# Substitutions in a minibinder against Blautia RecX

Target, regulatory protein RecX from Blautia: MESRREALDKFRSTQQEKLRLRIALQEFLRGQELPEAVREEYECYLRKRRRPAAEELIQAGEVAGLKILKDRKILDLNFLDFYLERARACGQTEVVAWLLGLKYREGFAEKDYEL

Starting binder: MSRRSRLFERAARRAVRRARRRGIRITREELFGSQAFYELLERSGVDPDGFNLDEAERIFDRVRA

Predicted structure:
């Protein structure tokens, strides 16, 4: 069993950016006590990595996690069409349904422009 | 600087220039919210989900300077 301290140490030190993301997501979403400063550290990271954070949960079919990201204003709806494509490609029907509900309610249209 | 870092910097400079022409403010936080930037990185051969965040932030600060 890995301690929360060991997870935090690895999160801070790893050079593997995808591993860093997984640790941050896992620890932030556990729902157990975290020191406020540590929780804020993970949340700050997840805001910076908000597209891949949501993508990870989409691939796993974890609608509850996605709702938490939305409530924390980490789920960025600028990526909504990307998320729908990923959910469909992964066969995550519950995620597709939930994202379509968001798209309808939020009234999102094309917001991407060329870079 | 590594090849990946040069490619990232080139993409970031392009994104900032295009955003400025359109009157769109770009900060580090908003750069990571742009699907168009992620697509530009992918077309440039950069894995945006695996690129080191600390290096990305250093490059962005340099590009904005």
């Amino acid at each position: 069993m890995e301690s929360r301290r060991e997870a935090l140490d690895k999160f801070r030190s790893t050079q593997q950016e995808k591993l860093r993301l997984r640790i941050a997501l896992q620890e932030f979403l556990r729902g157990q006590e975290l020191p406020e400063a540590v929780r804020e550290e993970y949340e700050c990271y997840l805001r910076k990595r908000r597209r891949p954070a949501a993508e990870e949960l989409i691939q796993a079919g974890e609608v509850a996690g996605l709702k938490i990201l939305k409530d924390r204003k980490i789920l960025d709806l600028n990526f909504l069409d990307f998320y729908l494509e990923r959910a469909r490609a992964c066969g995550q029907t519950e995620v597709v349904a939930w994202l379509l509900g968001l798209k309808y309610r939020e009234g999102f249209a094309e917001k991407d422009y060329e870079l | 600087m590594s090849r990946r870092s040069r490619l990232f910097e080139r993409a970031a400079r392009r994104a900032v220039r295009r955003a400025r022409r359109r009157g769109i403010r770009i900060t580090r936080e908003e750069l990571f919210g742009s699907q168009a930037f992620y697509e530009l990185l992918e077309r440039s051969g950069v894995d945006p989900d695996g690129f080191n965040l600390d290096e990305a932030e250093r490059i962005f600060d340099r590009v904005r300077a």

All structures and binding effects described here were computed, not measured.

## E30N

E30N was predicted to favor binding to the target. Binder Glu30, in a loop, had made no stable target contact, whereas Asn30 lightly touched target Arg50. Elsewhere, binder Asp49 lost its salt bridge to target Arg51. These contacts did not readily explain the gain. This candidate became the template.

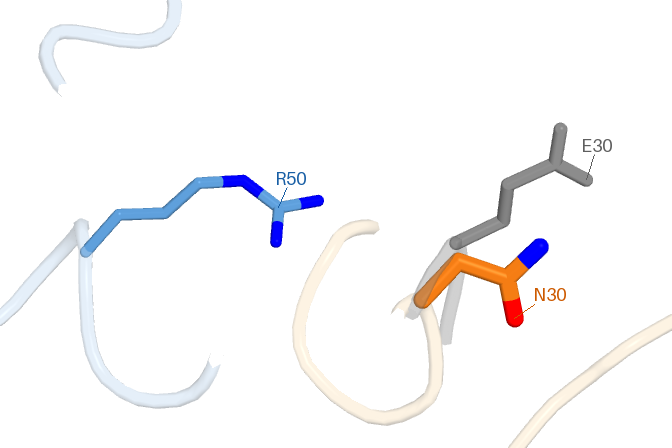
E30N near target Arg50, with the old side chain in gray, the new one in orange and target residues in blue. Only one of the repeated predictions is pictured each time, with dashes for its possible hydrogen bonds; the text goes by what most predictions agree on, which may be fewer bonds.

## Q35H

With Q35H in place, the binder was predicted to fall far short of the template. In helix 2, Gln35 had hydrogen-bonded to target Arg51 and packed against target Phe79 and Phe82. His35 lay against target Asn78 and Phe79, without that bond, perhaps because a ring cannot reproduce the reach of a flexible amide. New packing elsewhere did not offset the losses, which included the salt bridge from binder Asp47 to target Lys18.

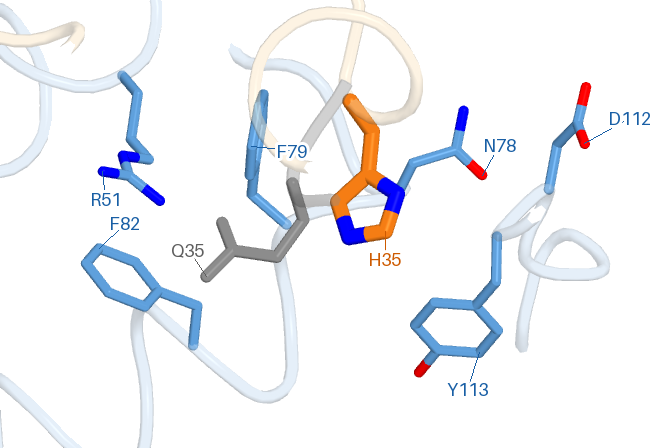
Q35H with target Arg51, Asn78, Phe79 and Phe82.

## A19I

Against the target, the A19I form performed far worse than the template in the predictions. Ala19, in helix 1, had only grazed target Leu115, and with isoleucine no reliable bound arrangement emerged. The larger, branched side chain may have crowded this site.

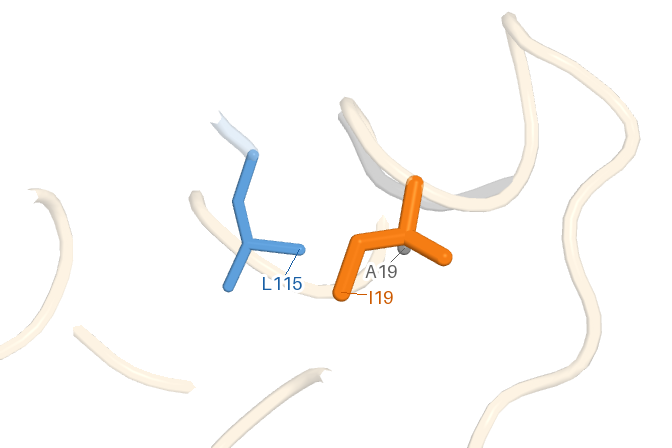
A19I overlaid on the template's pose, with target Leu115.

## D49A

D49A shifted predicted binding sharply downward. Binder loop residue Asp49 had made a backbone hydrogen bond to target Arg49 and packed against target Pro52, close to the like charge of target Glu55. Ala49 kept both contacts and removed the apparent repulsion, so the contacts did not account for the decline.

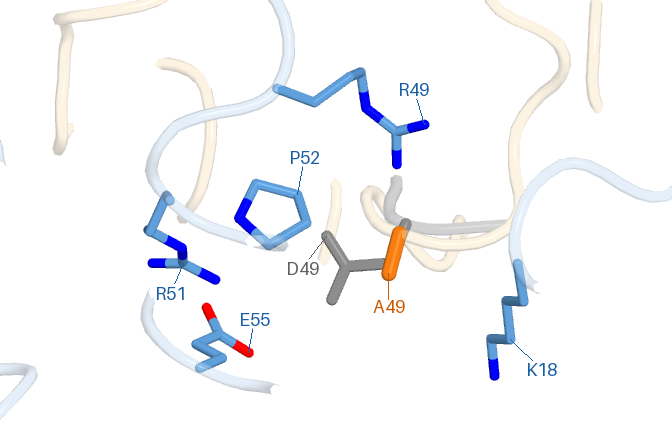
D49A with target Arg49, Pro52 and Glu55.

## G33F

Carrying G33F, the binder was impaired in predicted binding relative to the template. Loop residue Gly33 had brushed target Arg50, Asp76, Phe79 and Asp112, whereas Phe33 packed against target Lys48 and Arg50. Nearby binder residues gained contacts, but binder Glu29 exchanged its backbone hydrogen bond to target Arg50 for a salt bridge. Replacing the flexible glycine may have reshaped the loop unfavorably.

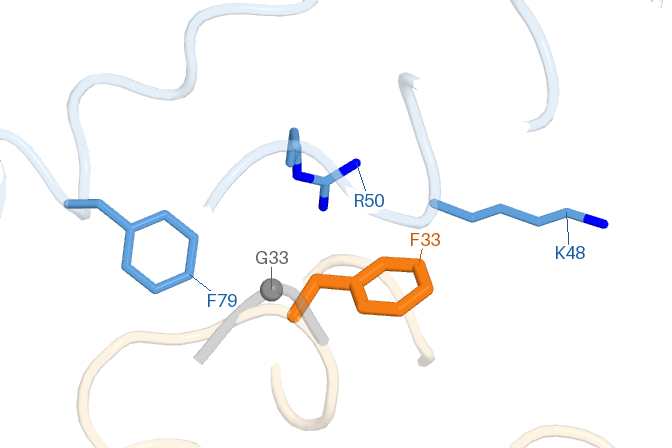
G33F with target Lys48, Arg50 and Phe79.

## Q35Y

Q35Y was computed to be highly unfavorable for binding. The hydrogen bond from binder Gln35 to target Arg51, and its packing on the target's phenylalanines, gave way to an uncertain complex. As with histidine, a ring seemed a poor replacement for the slender amide.

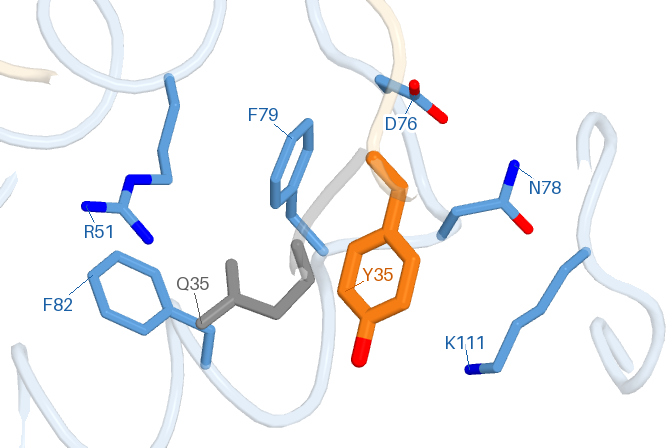
Q35Y with target Arg51, Phe79 and Phe82.

## N30Q

With N30Q in place, the modelled binder underperformed the template by a wide margin. Gln30 lost the light touch of Asn30 on target Arg50, although binder Glu29 and Asp49 gained salt bridges to target Arg50 and Arg51, respectively. Since both glutamate and glutamine fared worse than asparagine, the shorter side chain may suit this loop.

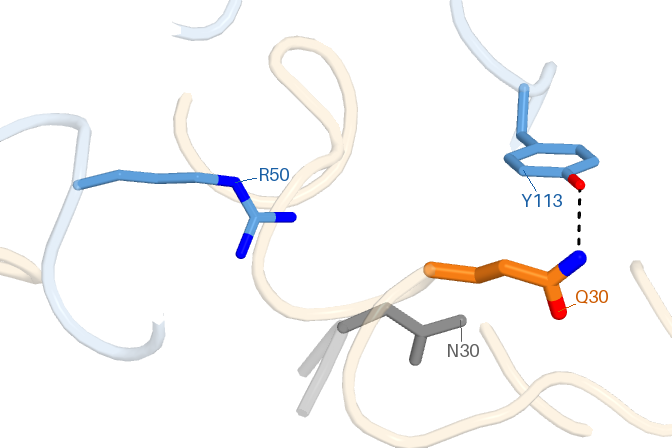
N30Q with target Arg50 and Tyr113.

## Y38H

The Y38H form was predicted to bind the target much less well than the template. Like Tyr38 in helix 2, His38 packed against target Arg51 and Phe79, and the same salt bridges appeared as with N30Q. The contacts gave no clear cause, though the smaller ring may have covered this surface less effectively.

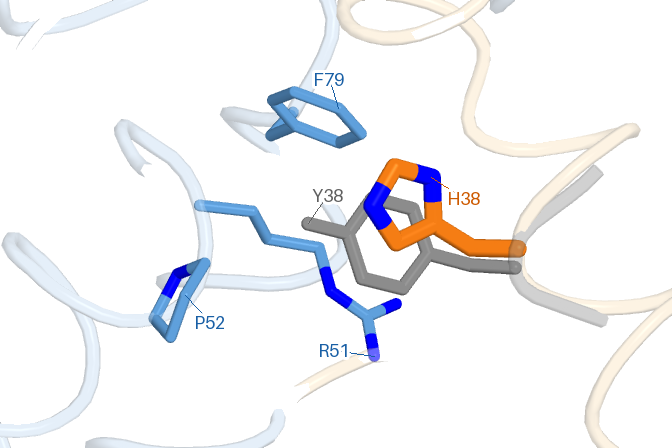
Y38H with target Arg51, Pro52 and Phe79.

## D49P

For D49P, the computed direction of binding was steeply downward. Binder Asp49 had sat against target Arg49 and Pro52, but the proline candidate could not be placed with confidence. Proline removes the carboxylate and restricts the backbone, either of which could have disturbed the loop.

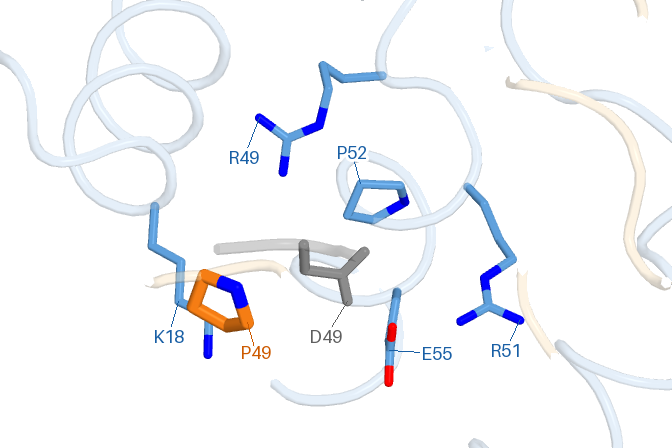
D49P overlaid on the template's pose, with target Arg49, Pro52 and Glu55.

## Y38E

Carrying Y38E, the binder was predicted to be severely impaired relative to the template, and no dependable pose was found. Although glutamate could in principle pair with target Arg51, it lacks the aromatic face that binder Tyr38 had presented to that residue and to target Phe79.

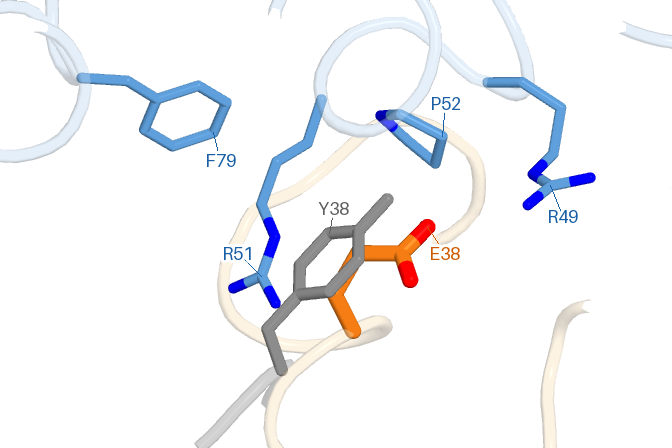
Y38E with target Arg51, Pro52 and Phe79.

## D49H

D49H was strongly unfavorable for predicted binding. His49 retained the backbone bond to target Arg49 and the packing on target Pro52. It also packed against target Lys18 and Glu55 and hydrogen-bonded to the latter. This richer set of contacts left the decline unexplained.

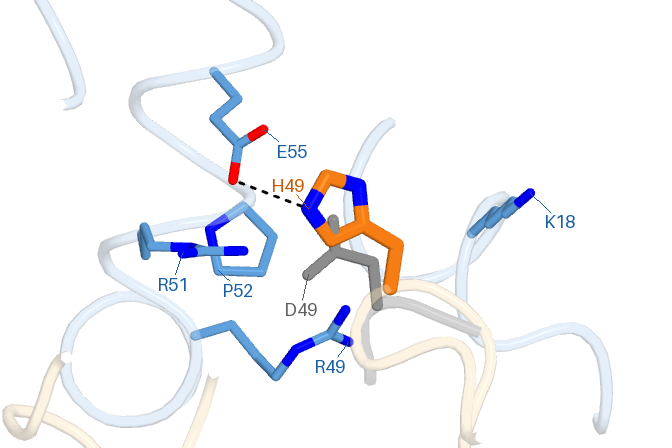
D49H with target Lys18, Arg49, Pro52 and Glu55.

## I26P

With I26P in place, the binder was expected to trail the template badly. Neither residue at this loop position made lasting contact with the target, and binder Arg18 and Gly33 gained hydrogen bonds involving target Glu114 and Arg50, respectively. The cost may instead have arisen within the binder, through altered packing or loop geometry.

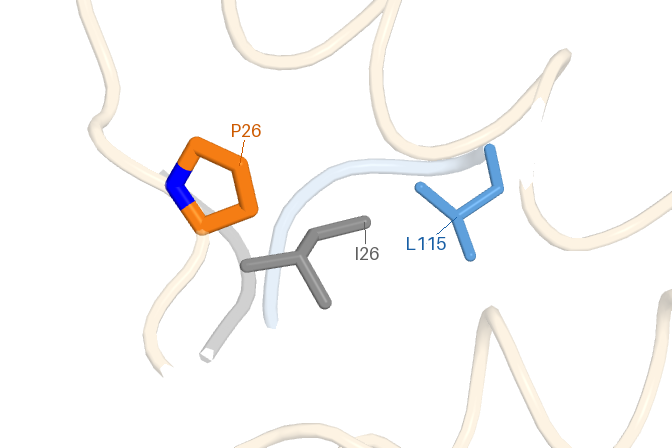
I26P with target Leu115.

## D49E

Against the target, the modelled D49E form did far worse than the template. Glutamate preserved the charge of binder Asp49, yet the seating against target Arg49 and Pro52 was replaced by an uncertain pose. Charge alone evidently did not suffice, suggesting that side-chain length mattered too.

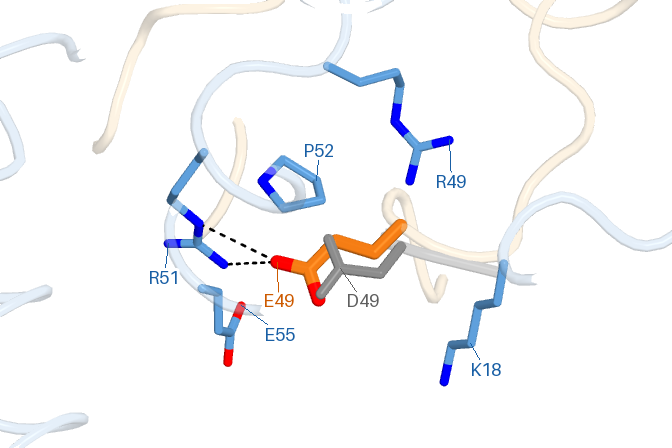
D49E with target Arg49, Pro52 and Glu55.

## Y38D

Y38D sent predicted binding sharply down, and the complex could not be modelled reliably. Aspartate, like glutamate, removed the ring that had lain against target Arg51 and Phe79. Together with the histidine result, this suggested a need for a broad aromatic surface at binder position 38.

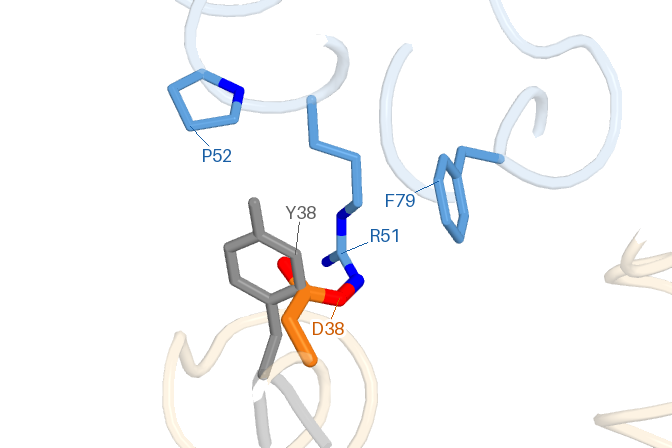
Y38D with target Arg51, Pro52 and Phe79.

## A15I

Carrying A15I, the binder was greatly weakened in predicted binding compared with the template. Ala15 had made glancing contact with target Leu115, and isoleucine yielded no trustworthy pose. As at position 19, one turn along helix 1, there may have been little room for branched bulk.

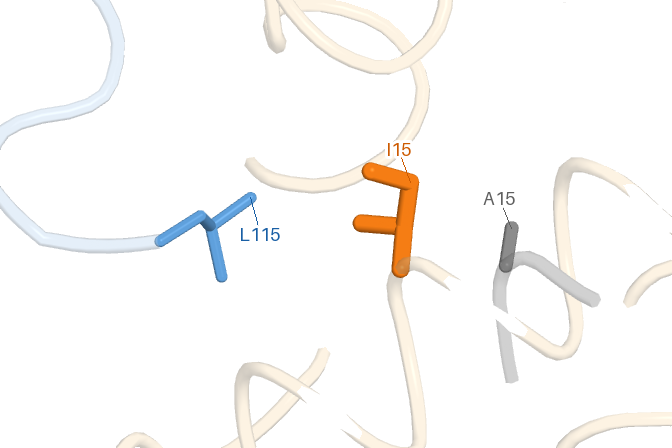
A15I with target Leu115.

## F51I

F51I had a favorable predicted effect on binding. Binder loop residue Phe51 had only skimmed target Glu17, whereas Ile51 formed a backbone hydrogen bond to target Arg49. Binder Asp49 lost its own backbone bond to that arginine, and binder Leu53 ceased to pack against it. The smaller side chain may have let the loop settle into a better fit. This candidate, E30N/F51I, became the template.

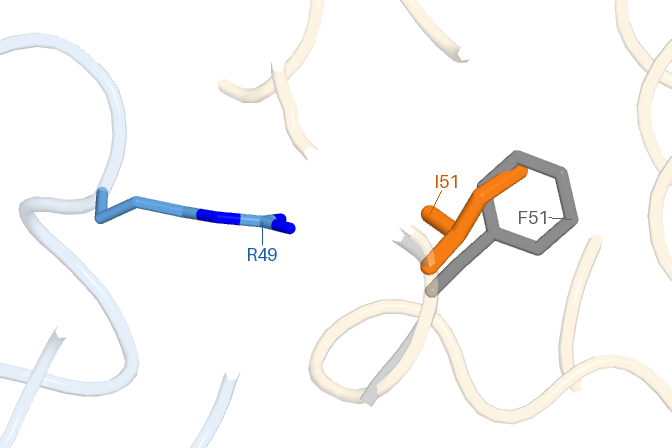
F51I with target Arg49.

## D49K

With D49K in place, the binder was computed to lag far behind the new template. Binder Asp49 had still packed against target Pro52 near Glu55. Lysine might have complemented that glutamate, but no credible pose resulted. The decline with every replacement tried suggested that the short aspartate helped shape its own loop.

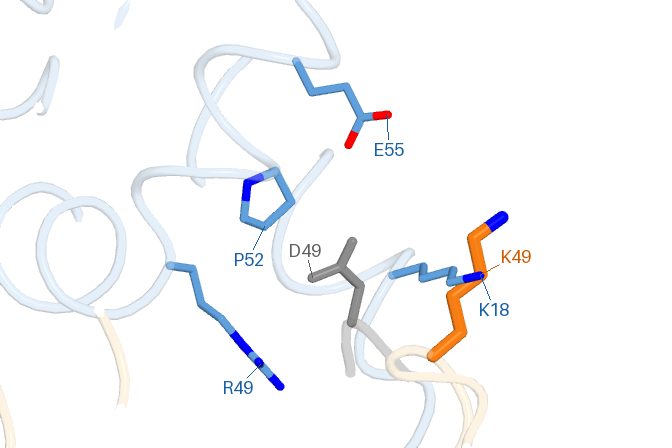
D49K overlaid on the template's pose, with target Lys18, Arg49, Pro52 and Glu55.

## L53M

The L53M form performed far worse against the target than the template did, as modelled. In helix 3, Leu53 had made a backbone hydrogen bond to target Glu17 and packed against target Tyr45 and Lys48. Met53 kept these contacts and added packing on target Glu17 and Arg49. However, binder Gln35, Asp47 and Ile51 lost their polar links to target Arg51, Lys18 and Arg49, respectively. The longer side chain may have displaced the wider interface.

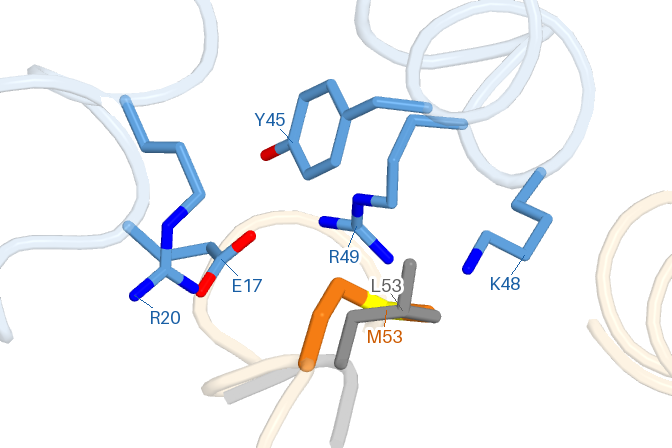
L53M with target Glu17, Tyr45, Lys48 and Arg49.

## R18L

R18L moved predicted binding in neither direction appreciably. In helix 1, binder Arg18 had packed against target Leu115 and hydrogen-bonded to its backbone. Leu18 retained only the packing, suggesting that the bond was dispensable or was compensated by nonpolar contact. The template kept Arg18.

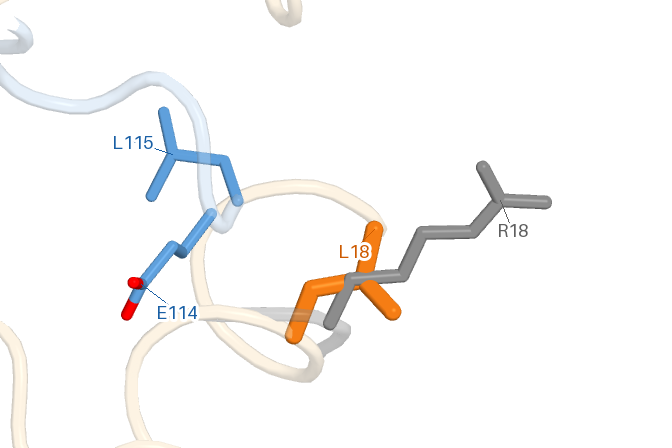
R18L with target Glu114 and Leu115.

## Final design

The best design carried E30N/F51I and was predicted to bind far better than the starting binder, with a confidently modelled interface.

Final binder: MSRRSRLFERAARRAVRRARRRGIRITRENLFGSQAFYELLERSGVDPDGINLDEAERIFDRVRA

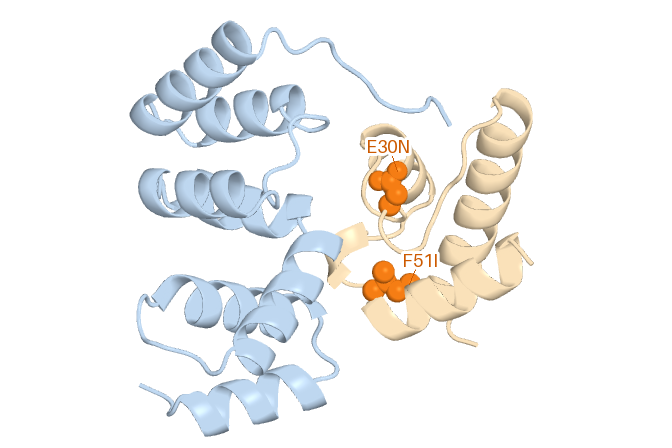
The final complex, with the target in pale blue, the binder in pale orange and the side chains that differ from the start as orange spheres.

## What the predictions favored

At target Arg51 and Phe79, the predictions favored the flexible amide of binder Gln35 and the broad ring of Tyr38, accompanied by a salt bridge from binder Glu42 to target Arg51. Rings at position 35, and histidine or acids at 38, were best avoided.

In the binder's loops, the predictions preferred asparagine at 30, which hydrogen-bonded to target Arg50 in the final model, and isoleucine over phenylalanine at 51, whose backbone bonded to target Arg49. They also favored retaining Ile26, Gly33 and especially Asp49, despite its proximity to target Glu55.

Against target Tyr45 and Lys48, binder Leu53 was preferred to methionine. Around it, binder Asp47, Asp54 and Glu57 paired with target Lys18, Arg20 and Lys48, respectively, although these acids were never varied. Near target Leu115, alanine was favored over isoleucine at binder positions 15 and 19, while position 18 accepted arginine or leucine.

Overall, the predictions favored compact side chains that preserved the fit of the loops and helices. Added bulk or extra salt bridges did not by themselves signal better predicted binding.